Mutating a minibinder against a bacterial DUF2383 domain-containing protein

The binder covers a helical surface of a bacterial DUF2383 domain-containing protein, where aromatic and aliphatic side chains lie among charged ones, most of them acidic. It is a 92-residue minibinder that meets this surface with its first and third helices.

Target sequence: MMQPIEEDLRADIEAIEEAYEFMLAYAAQGMSGDEAGGTGSQIREVLMRCQAAAGQLPMHLRALVDAKEVDAAGDYHAFIDIVERDAADTCVALRLILGQGAISSQLIDNLNAWSHLRSLLTDLFVMDEVLKGS

Starting binder: QSRLEAAALEWAKLIEKKLKEIYELAKERGVSPEKLAEMDRITKEFLKQISELRRLAEENGGEAEKHKREIFKTMMRIQELVNMLYEIVLSN

Structure prediction before any mutation:
């Protein structure tokens, strides 16, 4: 059923975009760690949701392409292979960051500078436009 | 203003500080006049993109998905320009 697949994909995209928004704000705040002000670390929760969404994203994209029965599906799947690589790289970085005892603004700023998360976001913008049109 | 628009304005301050630091590093490392000229060309594009980011962030359009993605794309472009500057300086 295409509607549940579209909802799953939308949830992935929202989690990744929300994470990027939060990370940009966090990087600008000058924090030395993630213990500030709270009963829990919002940055860790956001990154964990991003990691989960990135991990599911290639499967959800492939399912949607299959369900839509697009012309030239091979080209879509080839691009999804690129998305999968970028998502895997992002998950590796997030695992490293989440394994730290403290997640500083500087650490997140360095992750924002790293090209693989931005590549994943760009991949999502392309796929969202292409699939919207198909 | 949305959270993204406020975050973008704060981030712009951070990234402009990085530009200043990159030029200080270039001076410390004795970067060649050829590399400085390349850096200056990249910096001109950076300043154009910073102006565009501030324009987007100061427009109250944060509820529209396309507006948010324009802000993201502009921020990502700015980050790429900063990375290019670092590469020039650090490859010296």
């Amino acid at each position: 059923m295409m509607q549940p697949i579209e909802e799953d994909l939308r949830a992935d995209i929202e989690a990744i975009e929300e994470a990027y928004e939060f990370m940009l704000a966090y990087a600008a705040q000058g924090m030395s760690g993630d213990e500030a002000g709270g009963t829990g670390s919002q940055i860790r929760e956001v990154l964990m949701r991003c990691q989960a969404a990135a991990g599911q994203l290639p499967m959800h994209l492939r399912a949607l392409v299959d369900a839509k029965e697009v012309d030239a599906a091979g080209d879509y799947h080839a691009f999804i292979d690129i998305v999968e690589r970028d998502a895997a790289d992002t998950c590796v970085a997030l695992r490293l960051i989440l394994g730290q005892g403290a997640i500083s603004s500087q650490l997140i700023d360095n992750l924002n500078a790293w090209s693989h998360l931005r590549s994943l976001l760009t991949d999502l913008f392309v796929m969202d436009e292409v699939l919207k049109g198909s | 203003q949305s959270r993204l628009e406020a975050a973008a304005l704060e981030w712009a301050k951070l990234i402009e500080k990085k530009l200043k630091e990159i030029y200080e590093l270039a001076k410390e490392r004795g970067v060649s006049p050829e590399k400085l000229a390349e850096m200056d060309r990249i910096t001109k594009e950076f300043l154009k993109q910073i102006s565009e980011l501030r324009r987007l962030a100061e427009e109250n359009g944060g509820e529209a998905e396309k507006h948010k993605r324009e802000i993201f794309k502009t921020m990502m472009r700015i980050q790429e320009l900063v990375n290019m500057l670092y590469e020039i300086v650090l490859s010296n």

Every structure and outcome here comes from a model's prediction, not from an experiment. Each round mutates the parent sequence, meaning the best binder so far, and is compared with it.

1. Q: What does L14V/M76I do to predicted affinity for the target? A: It lowers it sharply. In the parent sequence, L14 on helix 1 rests against target A27, and M76 on helix 3 nestles among target Y20, R118, L121 and F125. The variant cannot be placed reliably. Both replacements are beta-branched and may fit these helical sites poorly, but their effects cannot be separated.

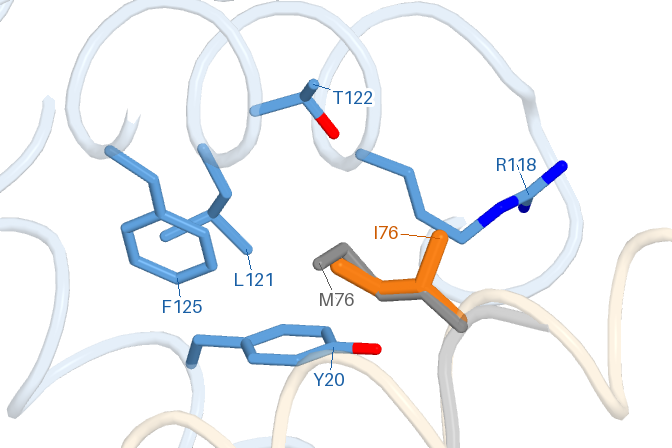
M76I is overlaid on the parent's pose near target Y20, R118, L121, T122 and F125, with the old side chain gray, the new one orange and target residues blue. The close-ups each come from a single predicted structure, whose polar contacts are dashed; the discussion ignores those that don't recur across predictions.

2. Q: Is the target predicted to be held more firmly after R3W/F72Y? A: No, far less firmly. Binder R3, on helix 1, forms a salt bridge with target E21, while F72, on helix 3, lies against target E17, Y20, E21 and F125. The mutations remove a charge and add a hydroxyl. Either could hurt, and the new contacts are uncertain.

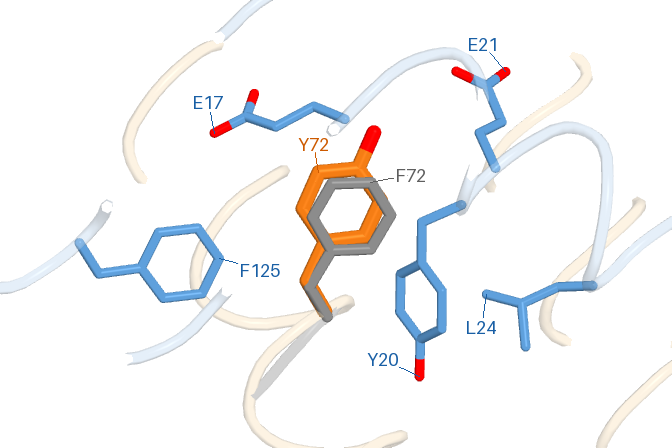
F72Y is overlaid on the parent's pose among target E17, Y20, E21, L24 and F125.

3. Q: Does predicted binding rise after E80Y? A: No, it falls steeply. Binder E80, on helix 3, only grazes target R118, and the variant has no dependable docking position. So light a contact explains little, though a bulky, neutral ring may suit the neighborhood of an arginine less well than an acid does.

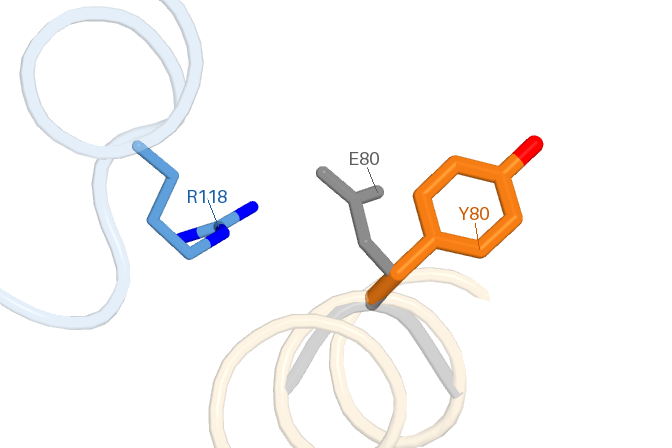
E80Y is overlaid on the parent's pose beside target R118.

4. Q: Is the computed effect of E65F on affinity enhancing, neutral or detrimental? A: Strongly detrimental. Binder E65, on helix 3, sits near the similarly charged target E17, so removing the acid might seem helpful. Yet the model finds no convincing arrangement with phenylalanine, and the old contact does not explain why.

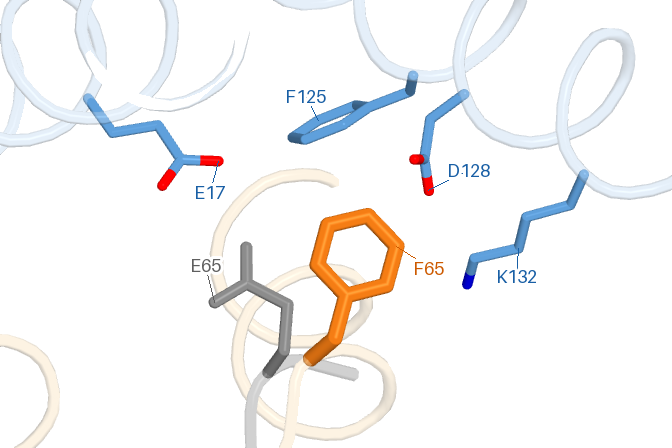
E65F is shown with target E17, F125, D128 and K132.

5. Q: Is Q49E/F72Y tolerated without loss of predicted affinity? A: No, affinity is lost. Binder Q49, on helix 2, has no lasting contact with the target, so suspicion falls on the change to F72, whose ring adjoins target Y20 and F125. The variant's placement is uncertain, and this pair alone cannot assign blame.

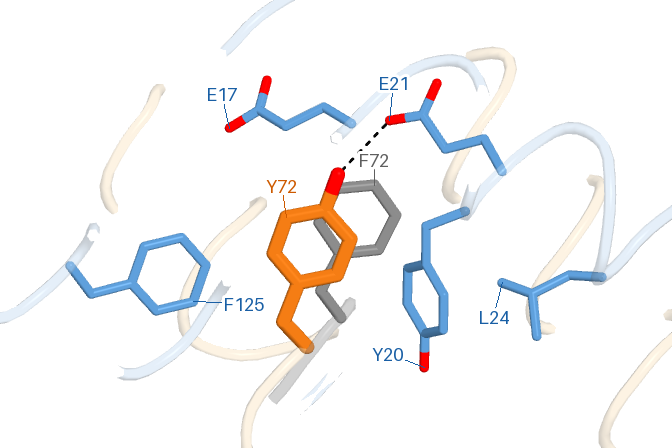
F72Y appears with target E17, Y20, E21, L24 and F125.

6. Q: What does E80D do to modelled affinity? A: Nothing meaningful; it holds about steady. Where glutamate merely brushes target R118, the shorter aspartate forms a salt bridge with it. Water competes for such charges, which may be why the bridge brings no clear gain. The mutation is not kept.

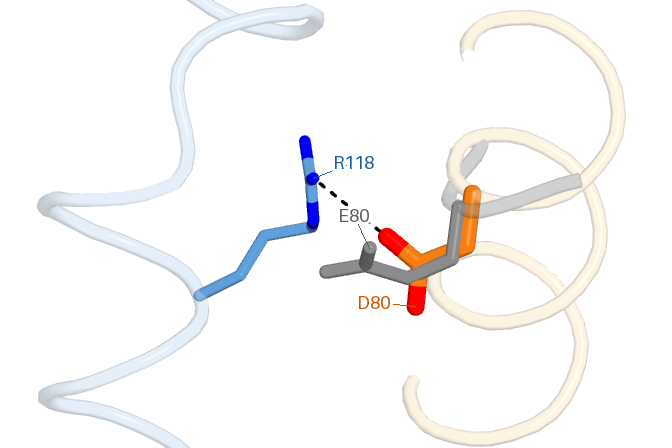
E80D is shown beside target R118.

7. Q: Is R69N expected to leave the target more firmly bound? A: No, much less firmly. Binder R69, on helix 3, forms salt bridges with target E17 and D128 and leans on F125, although the positive target R10 is nearby. Asparagine gives no trustworthy complex, probably because it lacks the charge and reach to engage those acids.

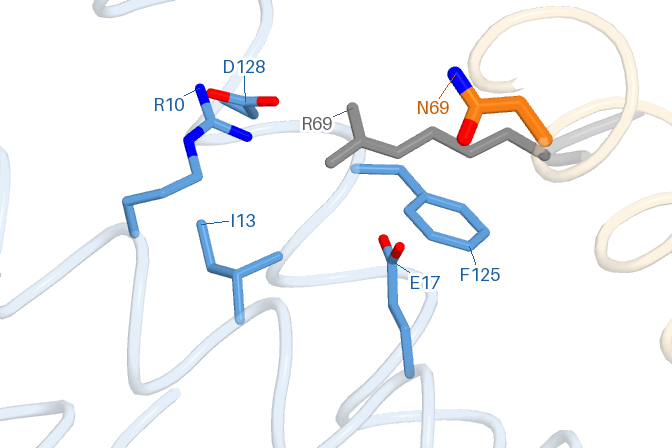
R69N is overlaid on the parent's pose near target R10, I13, E17, F125 and D128.

8. Q: Does computed binding rise after E65N/Q79E? A: No, it falls a long way. On helix 3, E65 lies near target E17, and Q79 touches target A113. The new contacts are unresolved. An acid at 79 may be unwelcome on this acid-rich surface, but replacing E65 is also costly in round 4, so either mutation could be responsible.

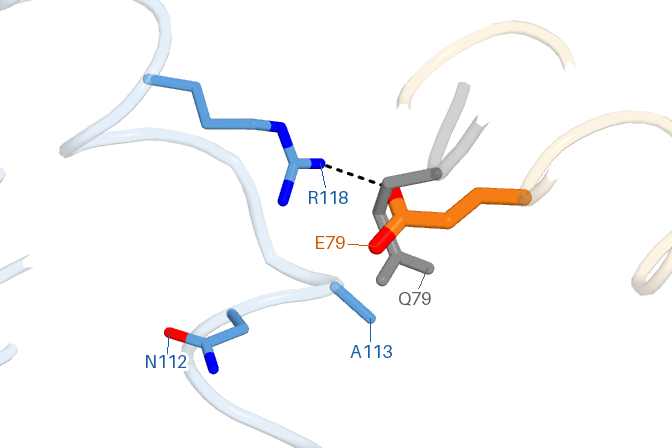
Q79E is shown with target N112, A113 and R118.

9. Q: Is F72Y alone enhancing, neutral or detrimental to predicted affinity? A: Detrimental. Phenylalanine fits between target E17, Y20, E21 and F125, whereas tyrosine leaves the docking uncertain, perhaps because its hydroxyl is hard to accommodate. This could account for round 5, and it suggests that R3W adds to the larger loss in round 2.

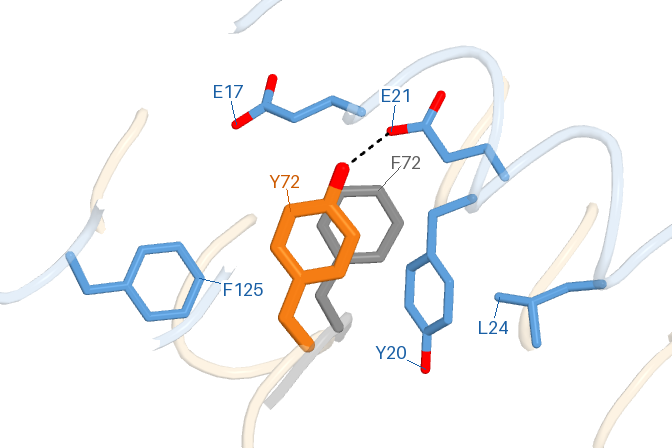
F72Y is drawn among target E17, Y20, E21, L24 and F125.

10. Q: Can the binder take A7L without losing modelled affinity? A: No, affinity drops. Binder A7, on helix 1, sits against target A25. No reliable complex emerges with leucine, whose bulk plausibly holds apart helices that alanine lets approach closely.

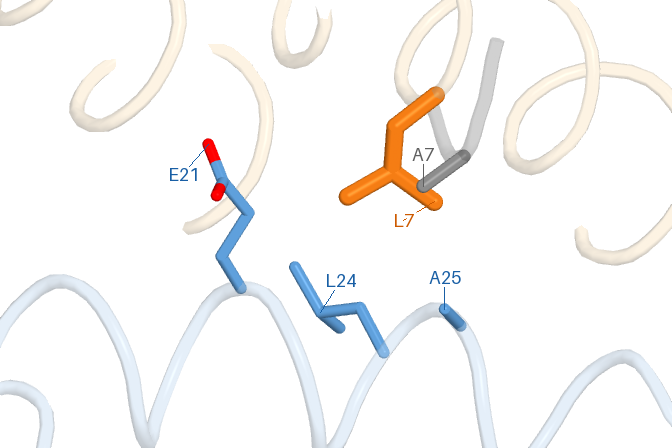
A7L is shown with target E21, L24 and A25.

11. Q: How does M76E change predicted affinity? A: It lowers it greatly. Binder M76 occupies the largely nonpolar site lined by target Y20, R118, L121 and F125. The variant cannot be positioned with confidence, and burying a carboxylate there probably costs more than pairing with R118 could repay. The starting binder remains the parent sequence.

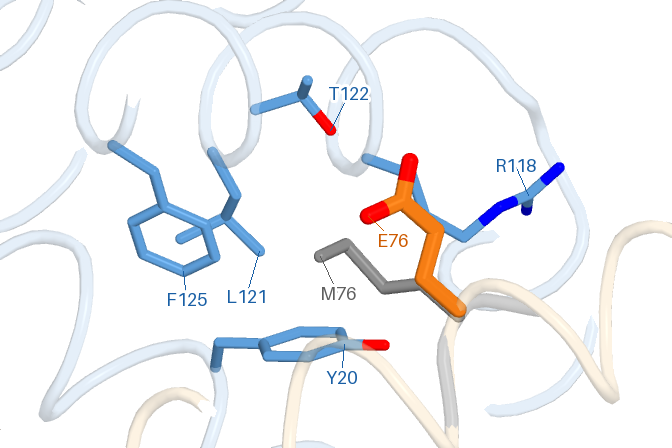
M76E is overlaid on the parent's pose among target Y20, R118, L121, T122 and F125.

12. Q: Does the model have the target bound more firmly after L14F? A: Yes, more firmly. Leucine touches target A27, while phenylalanine also reaches A28 and D109. The broader ring appears to cover this patch better, even though binder A7 loses contact with target A25. L14F joins the parent sequence.

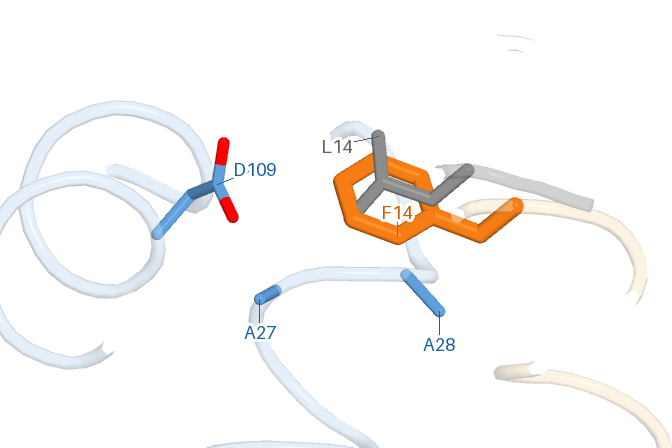
L14F is shown with target A27, A28 and D109.

13. Q: Is binding predicted to rise after R69L? A: No, it falls heavily. Binder R69 still bridges to target E17 and D128 and lies along F125. Leucine offers nonpolar surface but no charge, and gives no dependable placement. Together with R69N, this suggests that the salt bridges matter.

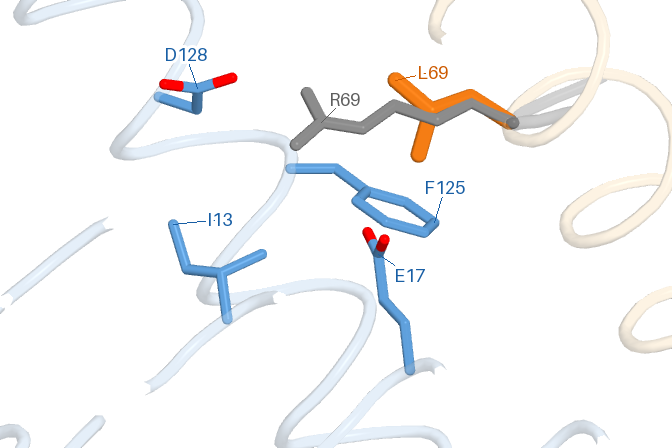
R69L is overlaid on the parent's pose near target I13, E17, F125 and D128.

14. Q: Is A6Y/Y23E enhancing, neutral or detrimental to computed affinity? A: Enhancing. Neither helix 1 position touches the target consistently, before or after, and binder Q79 loses a contact with target R118. The contacts do not explain the gain, and neither mutation can be credited alone. Both are carried forward.

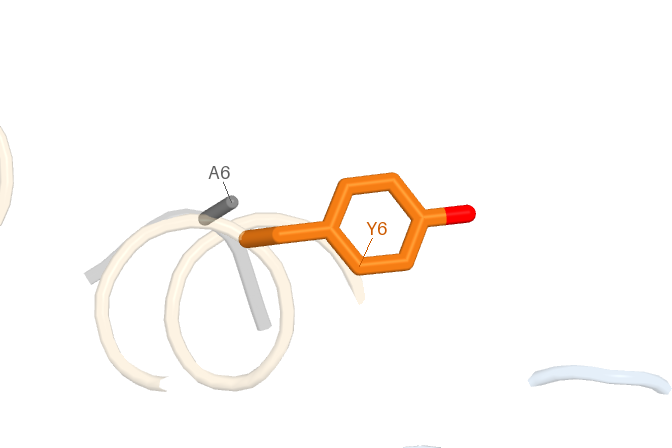
A6Y is shown with no target residue near enough to draw.

15. Q: Is M75A tolerated without loss of predicted affinity? A: Yes, and affinity even improves greatly. On helix 3, methionine presses against target L24, whereas alanine only skims Y20 and L24. Meanwhile, binder A7 gains contact with target E21 and A25, suggesting that removing bulk lets the helices settle closer. M75A enters the parent sequence.

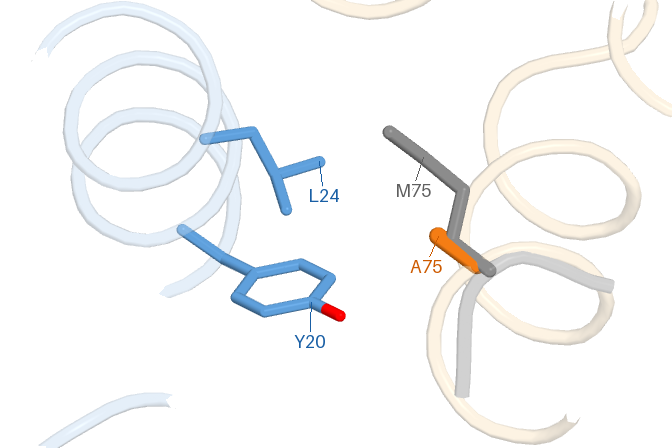
M75A is shown with target Y20 and L24.

16. Q: What does W11V do to expected affinity? A: It lowers it markedly. On helix 1, tryptophan and valine both touch target L24. With valine, binder F72 and A75 also settle against L24, and binder R3 gains packing against target E21 while A7 loses it. This rearrangement apparently cannot replace the broad indole ring, so W11 stays.

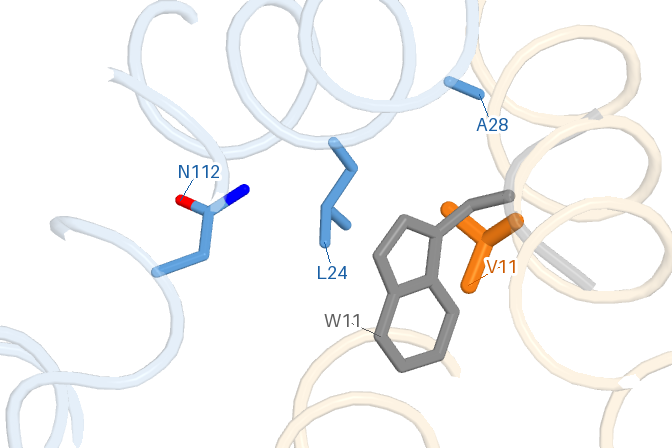
W11V is shown with target L24, A28 and N112.

The best design carries A6Y/L14F/Y23E/M75A. Its interface is modelled with confidence, and it is predicted to bind far better than the starting binder.

Final sequence: QSRLEYAALEWAKFIEKKLKEIEELAKERGVSPEKLAEMDRITKEFLKQISELRRLAEENGGEAEKHKREIFKTAMRIQELVNMLYEIVLSN

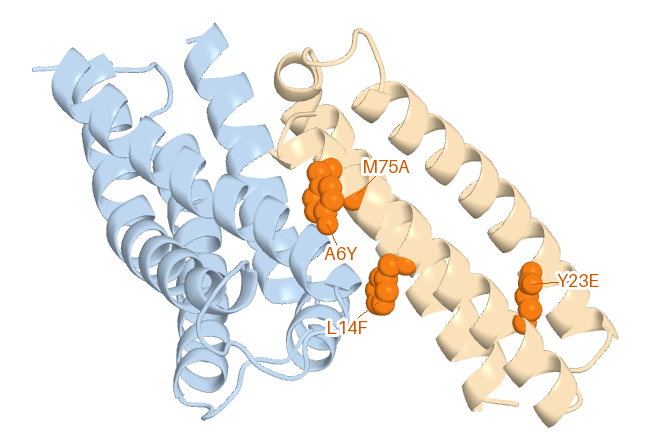
The whole final complex is shown with the target pale blue, the binder pale orange and side chains that differ from the start as orange spheres.

Against this target, the predictions favor a nonpolar core flanked by matching charges. On binder helix 3, that means phenylalanine at 72 and methionine at 76 against target Y20 and F125, with arginine at 69 reaching target E17 and D128. On helix 1, it means large aromatics: tryptophan at 11 against target L24, and phenylalanine at 14 over target A27, A28 and D109. Alanine is preferred at binder positions 7 and 75, where bulk seems to obstruct a close fit.

The predictions also favor keeping binder E65 and the Y6/E23 pair, for reasons the contacts leave open, and accept either acid at 80. They argue against an uncharged residue at 69, a hydroxyl on the ring at 72, an acid at 76, valine at 11, and the aromatics tried at 65 and 80.